# Antibody Fv mutants against ribosomal protein L17

The target is 50S ribosomal protein L17 from the Parcubacteria group.

Target sequence: MRHRKKGRLLHRKSGERTSLIRGLMRSLVLYKTIITTEARGKELRPHLEQLITKERRGTLPLHREVMAAIGKDAAKKIKEEILPALGDRRGGYLRIIKMGSRKSDASRMVQVRFIE

Starting Fv, numbered sequentially along each chain: VH: DVQLQESGPSLVKPSQTLSLTCSVTGDPSPYSLRSWIRKFPGNRLEYMGYVITDEDIFYNPSLKSRISITRDTSKNQYYLDLNSVTTEDTATYYCANLLQYYWGQGTLVTVSA VL: DIVLTQSPATLSVTPGNSVSLSCRASQSIKDDLHWYQQKSHESPRLLIKYGKKLASGIPSRFSGSGSGTDFTLSINSVETEDFGMYFCQQDFKLLFTFGGGTKLEIK

Co-folded model of the target and the binder:
Amino acid sequence: MRHRKKGRLLHRKSGERTSLIRGLMRSLVLYKTIITTEARGKELRPHLEQLITKERRGTLPLHREVMAAIGKDAAKKIKEEILPALGDRRGGYLRIIKMGSRKSDASRMVQVRFIE
Amino acid sequence: DVQLQESGPSLVKPSQTLSLTCSVTGDPSPYSLRSWIRKFPGNRLEYMGYVITDEDIFYNPSLKSRISITRDTSKNQYYLDLNSVTTEDTATYYCANLLQYYWGQGTLVTVSA
Amino acid sequence: DIVLTQSPATLSVTPGNSVSLSCRASQSIKDDLHWYQQKSHESPRLLIKYGKKLASGIPSRFSGSGSGTDFTLSINSVETEDFGMYFCQQDFKLLFTFGGGTKLEIK
């Protein structure tokens, strides 16, 4: 007799969205700025701020969580470049600048960058 | 360090197309704004527009269908084409990135019969 | 469009004295106002970003204040190298716009 699990549908959609947001956060850390849709920019902000907070606390388990999320080179850049530049600032690390609409779907675009 | 350098003709006849090139060095980001700005006689500055990708373009509405901004990533260059120029288009033209505060040296273009 | 109005258009000053330049926005732009200096035959140079943050390499005699609609650039004890054009620029929203400029000249 064969038993089927019910949760298969949830894994496919969640995995794709998580991968997209992680890719954007990685690009933002590596280049210090990205251009994306306004919806994606607003969504990534709290997630990236959480990763920065984890690197600020700096324990080995938290560092491993950041590496798992955005990669080893991006985690290193947070620790060695971004955190020193931010100093004691807590929250409000990112600025969102409204840009024009994308031609293909008229989505409102934004630039997301670190506060300098 | 990022450097921007404008090049192109210094004299263009009315009704022709003004075409300029910006050469970019030292900017590895795929997200940088590739912009054109001009300064008229009398020191008035006007933002003309930007290109990021073929889908991410903005033009100043006052320039409407006369303007085209394009890029060639393999050459690290981007371009301004301004059609149907008049003497009112006489200005110093700058390539720039206003979000990261980089400016080229500027090139004076005179539109004269 | 957001209109930035700078005043005065020309400001004559004796070196050693202090000056203030005004930029007024036609609507609130929060702190998204930047100040540039441009000398003859040079490209613009960033002085102040976000209304009050001194740019890298700029002397501390330059300072900025204001938010919303009213912004001020101050130069404490003007030096001869400070003469030239000053303009404000907003990036609060597209279309990005510039003020008409203030010419700082020797009295």

All structures and binding effects here come from computation rather than measurement.

## 1. Heavy-chain L33W

Leu33 in CDR-H1 has no assignable contacts, because the starting design cannot be placed reliably on the target. With tryptophan here, computed binding goes down. The larger aromatic surface leaves the placement just as uncertain, and the starting sequence remains the working design.

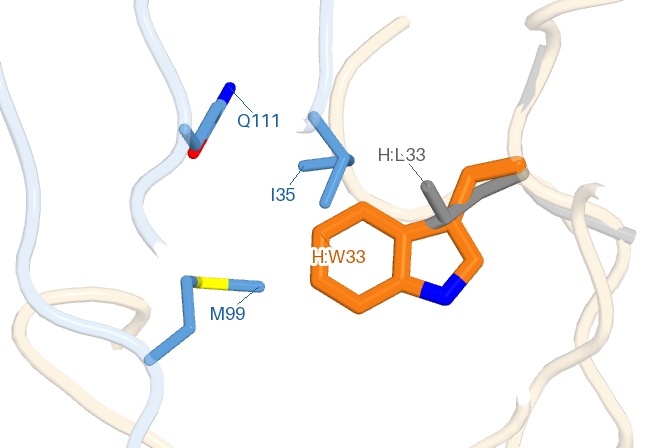
Heavy-chain L33W near target Ile35, Met99 and Gln111, with the old side chain gray, the new one orange and target residues blue. These views use one predicted model apiece and draw its polar contacts as dashes; some don't hold up in repeat predictions, and the text doesn't count them.

## 2. Heavy-chain I52K

Ile52, a branched hydrophobic residue in CDR-H2 with no known partner, becomes lysine. The mutant is predicted to bind more weakly and is dropped. No reliable pose emerges, though added positive charge may suit this basic target poorly.

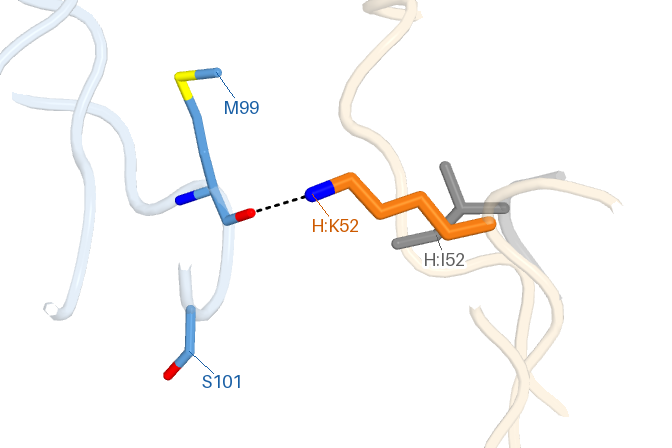
Heavy-chain I52K with target Met99 and Ser101.

## 3. Heavy-chain Y31A

Alanine reduces Tyr31 in CDR-H1, whose contacts are unresolved, to a methyl group. This is predicted to be deleterious and is not kept. The Fv still has no settled position that would show what the ring contributes.

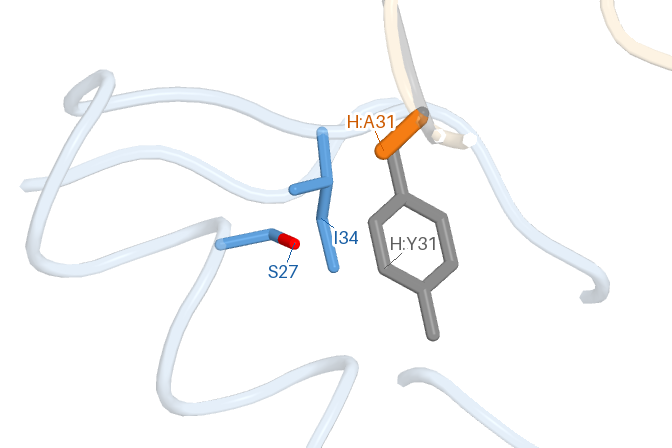
Heavy-chain Y31A with target Ser27 and Ile34.

## 4. Heavy-chain D54Q

Asp54 in CDR-H2, also without defined contacts, gives way to the longer, uncharged glutamine. Computed binding falls, so aspartate stays. The pose remains uncertain, and weaker attraction to a positively charged target is only a possible explanation.

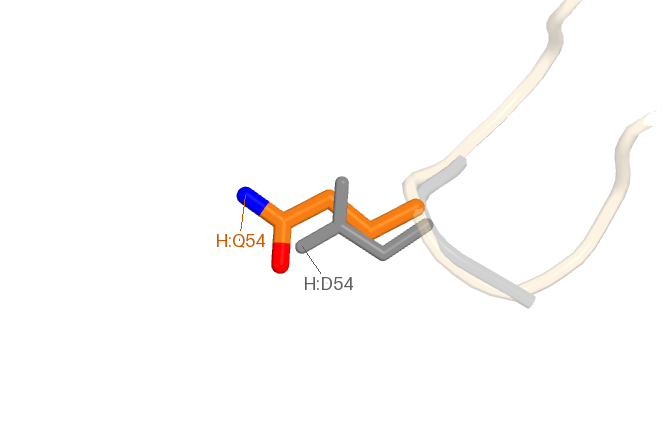
Heavy-chain D54Q, with no target residue near enough to draw.

## 5. Heavy-chain Y31S

Serine keeps a hydroxyl at CDR-H1 position 31 but removes the tyrosine ring. The mutant is inferior by the score and is set aside. Its contacts are unresolved, but the costs of both alanine and serine suggest that a large side chain matters here.

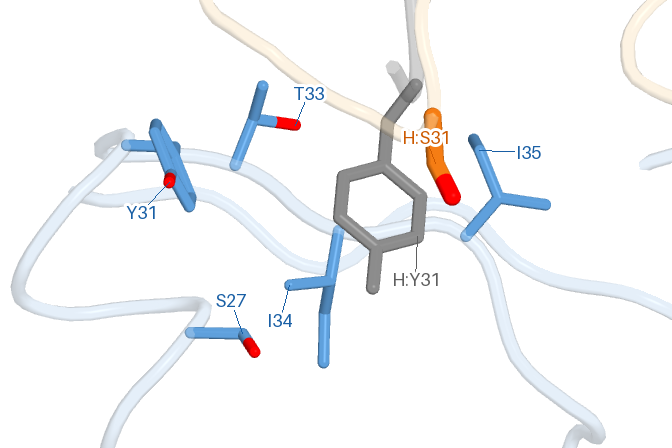
Heavy-chain Y31S with target Ser27, Tyr31, Thr33, Ile34 and Ile35.

## 6. Heavy-chain S29N

Ser29 in CDR-H1, with no established partner, takes on the larger amide side chain of asparagine. Weaker binding is predicted, and serine is retained. There is no dependable interface to explain the loss.

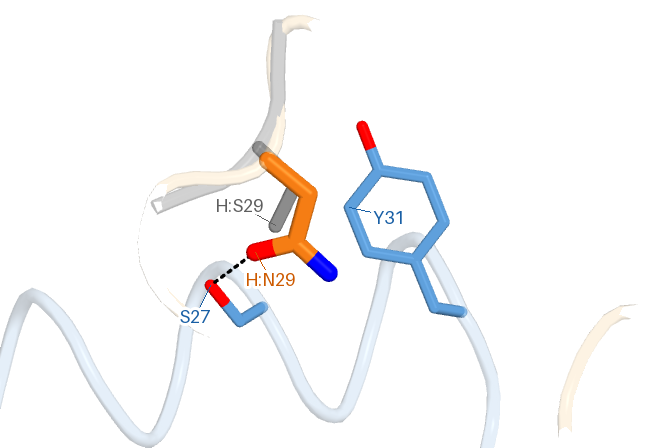
Heavy-chain S29N with target Ser27 and Tyr31.

## 7. Heavy-chain E55Y

Tyrosine replaces Glu55, a CDR-H2 acid whose contacts are unknown. The mutation is predicted to be damaging and is left behind. As with D54Q, losing negative charge may contribute, but the model offers no trustworthy contacts.

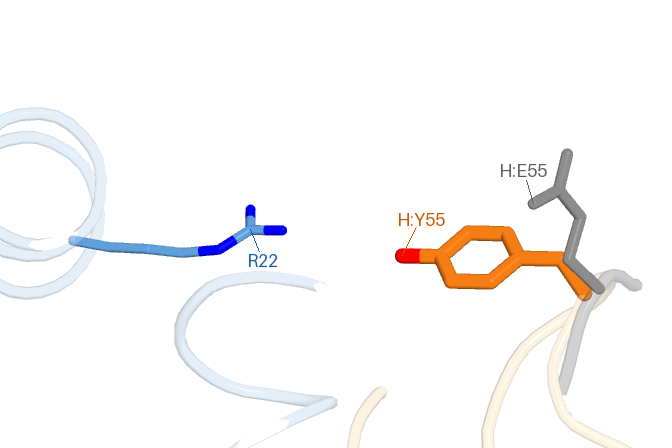
Heavy-chain E55Y with target Arg22.

## 8. Heavy-chain D56Y

The same acid-to-aromatic exchange is made at neighboring Asp56, likewise without an assigned partner. Computed binding drops, and the working design is unchanged. Placement stays ambiguous, so lost charge and added bulk cannot be told apart.

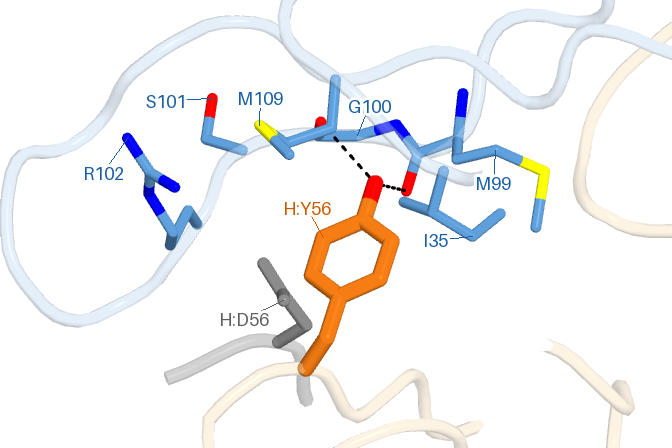
Heavy-chain D56Y with target Ile35, Met99, Gly100, Ser101, Arg102 and Met109.

## 9. Heavy-chain I57D

Ile57 in CDR-H2 has no defined contacts, and aspartate exchanges its hydrophobic bulk for negative charge. This mutant is predicted to bind more weakly and is discarded. Its pose is unresolved, but extra acidity alone is evidently not enough.

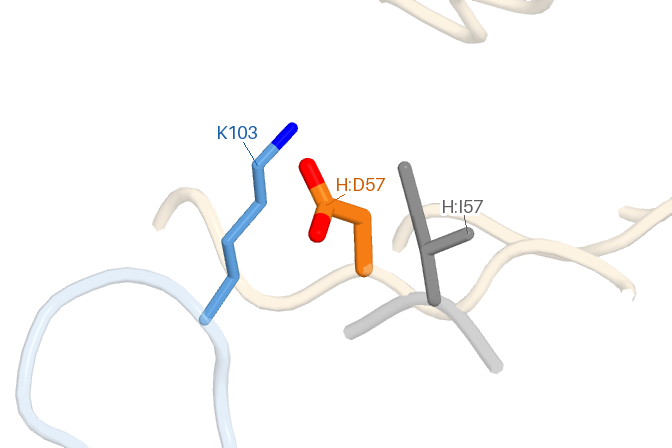
Heavy-chain I57D with target Lys103.

## 10. Light-chain D91Y

Asp91 in CDR-L3, whose partners are undetermined, becomes tyrosine. The change is predicted to be neutral, and the starting sequence is kept. Neither version docks convincingly, so this says little about the position's role in a formed interface.

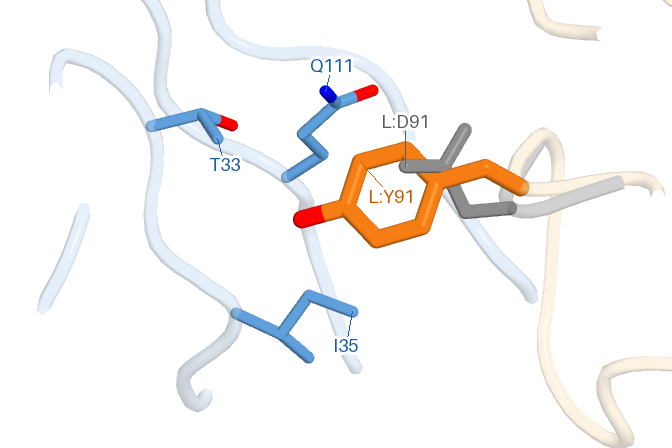
Light-chain D91Y with target Thr33, Ile35 and Gln111.

## 11. Light-chain L94V

Leu94 in CDR-L3, with no assignable contacts, is shortened to valine. Computed binding goes up sharply, and this mutant becomes the working design.

A credible pose now appears. Val94 forms a backbone-to-backbone hydrogen bond with target Lys98 and packs against target Met99, both in a β-strand. Valine branches at its β-carbon and favors an extended backbone, so it plausibly helps the loop pair with that strand while still offering the methionine a hydrophobic surface.

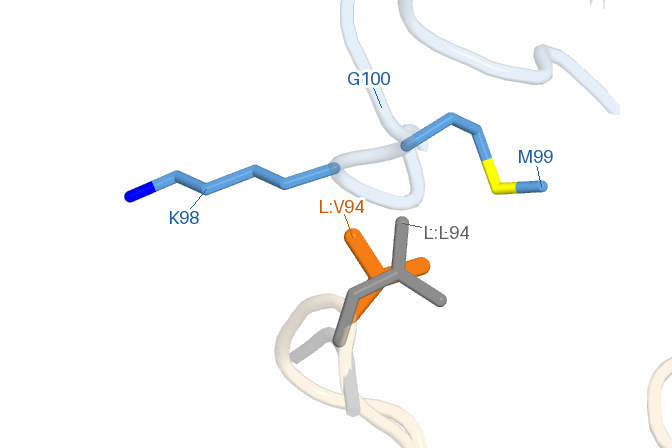
Light-chain L94V with target Lys98, Met99 and Gly100.

## 12. Heavy-chain Q100L

Gln100 in CDR-H3 only grazes target Arg113 and Glu116, and is changed to leucine. The mutant is predicted to bind far more weakly, so the working design keeps glutamine. The reliable pose disappears. A nonpolar side chain may be unwelcome beside these charged residues, though such faint contacts hardly explain so large a loss.

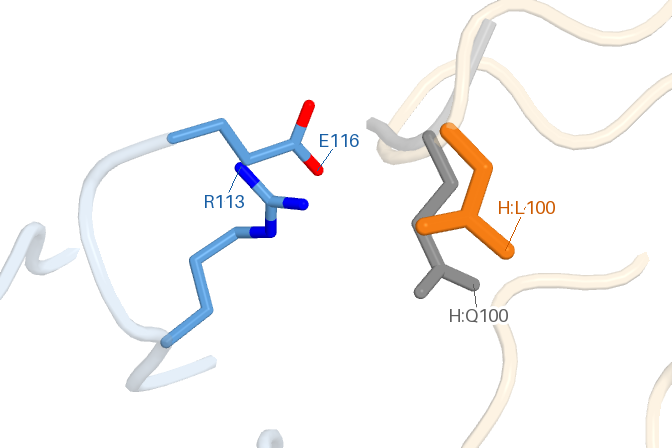
Heavy-chain Q100L with target Arg113 and Glu116.

## 13. Light-chain F92I

Phe92 in CDR-L3 makes only marginal contact with target Lys98, and isoleucine takes its place. This is predicted to be advantageous, and the working design now carries light-chain F92I + L94V.

Ile92 hydrogen-bonds to target Lys98, backbone to backbone. Elsewhere, light-chain Tyr50 gains packing against target Ile115, and light-chain Asp91 gains a salt bridge to target Arg113. Another β-branched residue probably reinforces the extended loop and seats the light chain better.

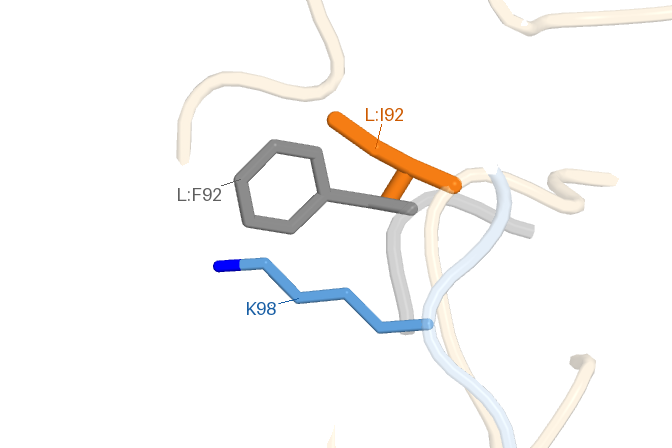
Light-chain F92I with target Lys98.

## 14. Heavy-chain S29I

Ser29 in CDR-H1 now rests against target Tyr31, a helix residue, and is mutated to isoleucine. Computed binding falls steeply, and the mutation is rejected. The Fv loses its defined placement. Asparagine was also unfavorable here, in the starting design, so the position may have room only for a small residue.

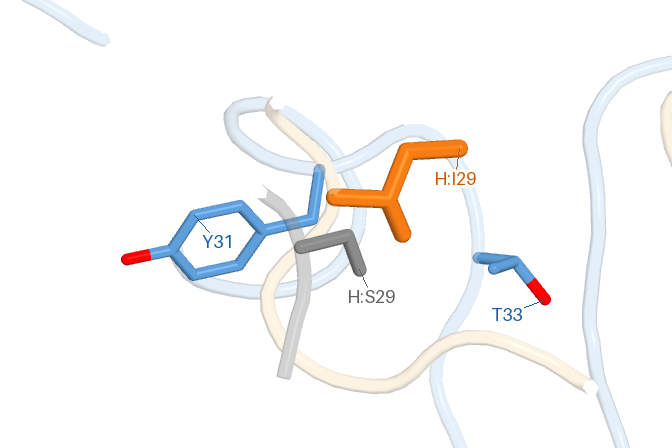
Heavy-chain S29I with target Tyr31 and Thr33.

## 15. Heavy-chain I52M

Ile52 in CDR-H2 packs against target Ile35 and Gln111, both on strands, and methionine substitutes an unbranched hydrophobic chain. The mutation is predicted to be severely damaging, so isoleucine stays. No convincing pose survives. Methionine and the earlier lysine are both long and flexible, which suggests that isoleucine's compact, branched shape matters beyond its hydrophobicity.

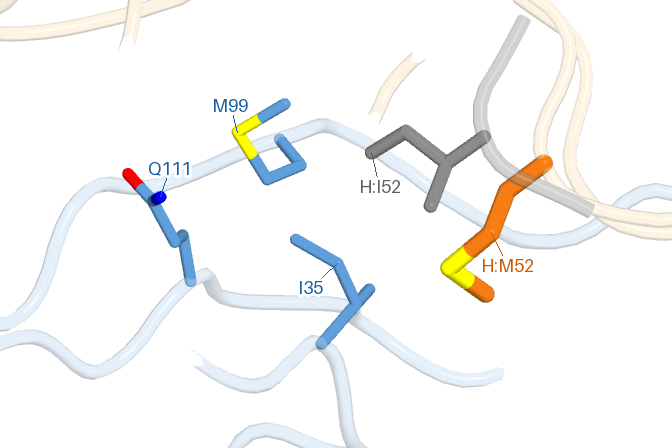
Heavy-chain I52M with target Ile35, Met99 and Gln111.

## 16. Light-chain K93S

Lys93 in CDR-L3 lies against target Lys98 and is cut back to serine. Much weaker binding is predicted, and the working design stands. The Fv adopts a different pose, in which Ser93 merely brushes target Met99. Despite their like charges, the two lysines probably pack through their hydrocarbon stems, which serine is too short to do.

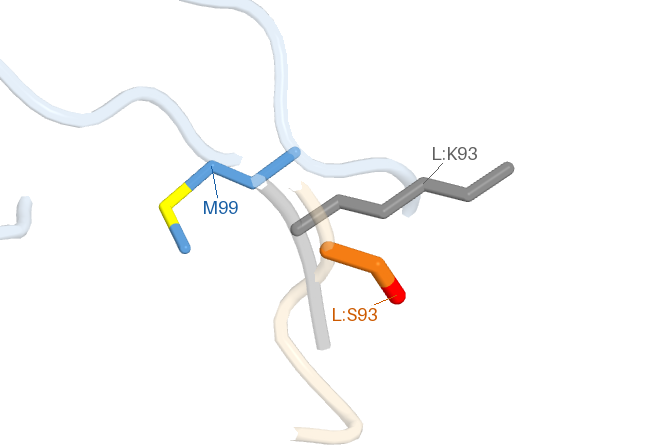
Light-chain K93S with target Met99.

## 17. Heavy-chain Q100H

Gln100 in CDR-H3, now in slight contact with target Thr33, becomes histidine. This is predicted to be tolerated, without a clear gain, and is not adopted. His100 has no persistent target contact, and heavy-chain Leu99 loses its packing against target Ile97. Compared with leucine, tested before F92I, histidine may fare better because it stays polar.

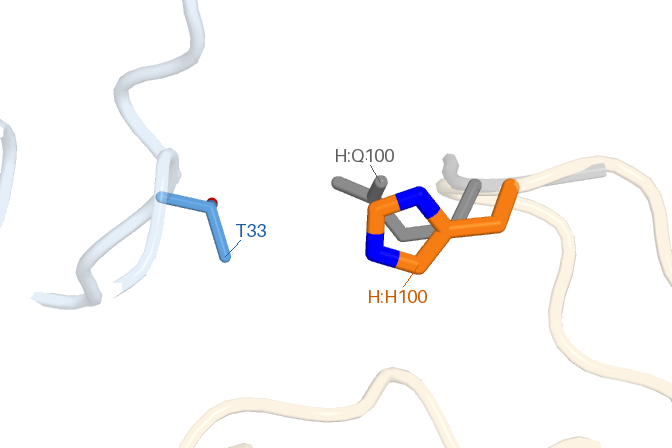
Heavy-chain Q100H with target Thr33.

## What the target wants from a binder

The best design overall is light-chain F92I + L94V, with the heavy chain unchanged. It is predicted to bind far more tightly than the start, with moderate confidence in the modelled interface.

Final sequence: VH: DVQLQESGPSLVKPSQTLSLTCSVTGDPSPYSLRSWIRKFPGNRLEYMGYVITDEDIFYNPSLKSRISITRDTSKNQYYLDLNSVTTEDTATYYCANLLQYYWGQGTLVTVSA VL: DIVLTQSPATLSVTPGNSVSLSCRASQSIKDDLHWYQQKSHESPRLLIKYGKKLASGIPSRFSGSGSGTDFTLSINSVETEDFGMYFCQQDIKVLFTFGGGTKLEIK

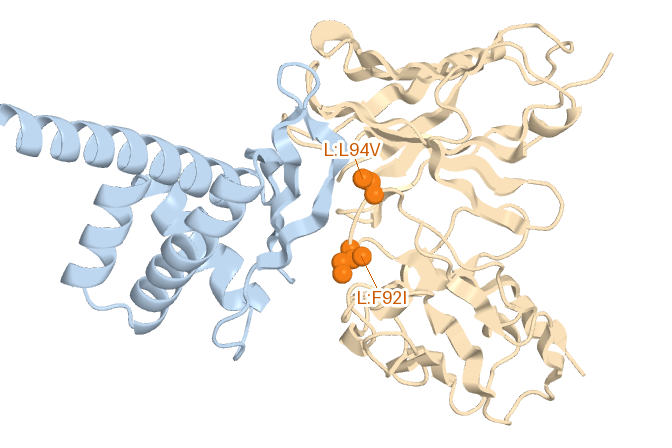
The final complex, with the target pale blue, the Fv pale orange and side chains that differ from the start as orange spheres.

The predictions chiefly favor a CDR-L3 that pairs with the target strand at Lys98. That means β-branched hydrophobic residues at light-chain 92 and 94, with the long Lys93 between them. Nearby, target Ile97 and Met99 take hydrophobic cover from light-chain Phe96, aided by heavy-chain Leu99 and Tyr50 respectively.

The modelled interface meets the target's arginines with acids and tyrosines. Light-chain Asp31 and Asp32 form salt bridges with target Arg95. Target Arg113 pairs with light-chain Asp91 and hydrogen-bonds to light-chain Tyr50 and heavy-chain Tyr101. These preferences rest on contacts, since none of these residues was mutated once a pose had formed.

On the heavy chain, the predictions favor a small Ser29 and an aromatic Tyr31 against target Tyr31, and a branched Ile52 against target Ile35 and Gln111. They also favor keeping the CDR-H2 acids, including Glu55, which engages target Arg102, Lys103 and Ser104, although those mutations were tested without a reliable pose.

The changes the predictions most strongly disfavor are added bulk at heavy-chain 29, a flexible side chain at heavy-chain 52, leucine in place of a polar residue at heavy-chain 100, and shortening light-chain Lys93.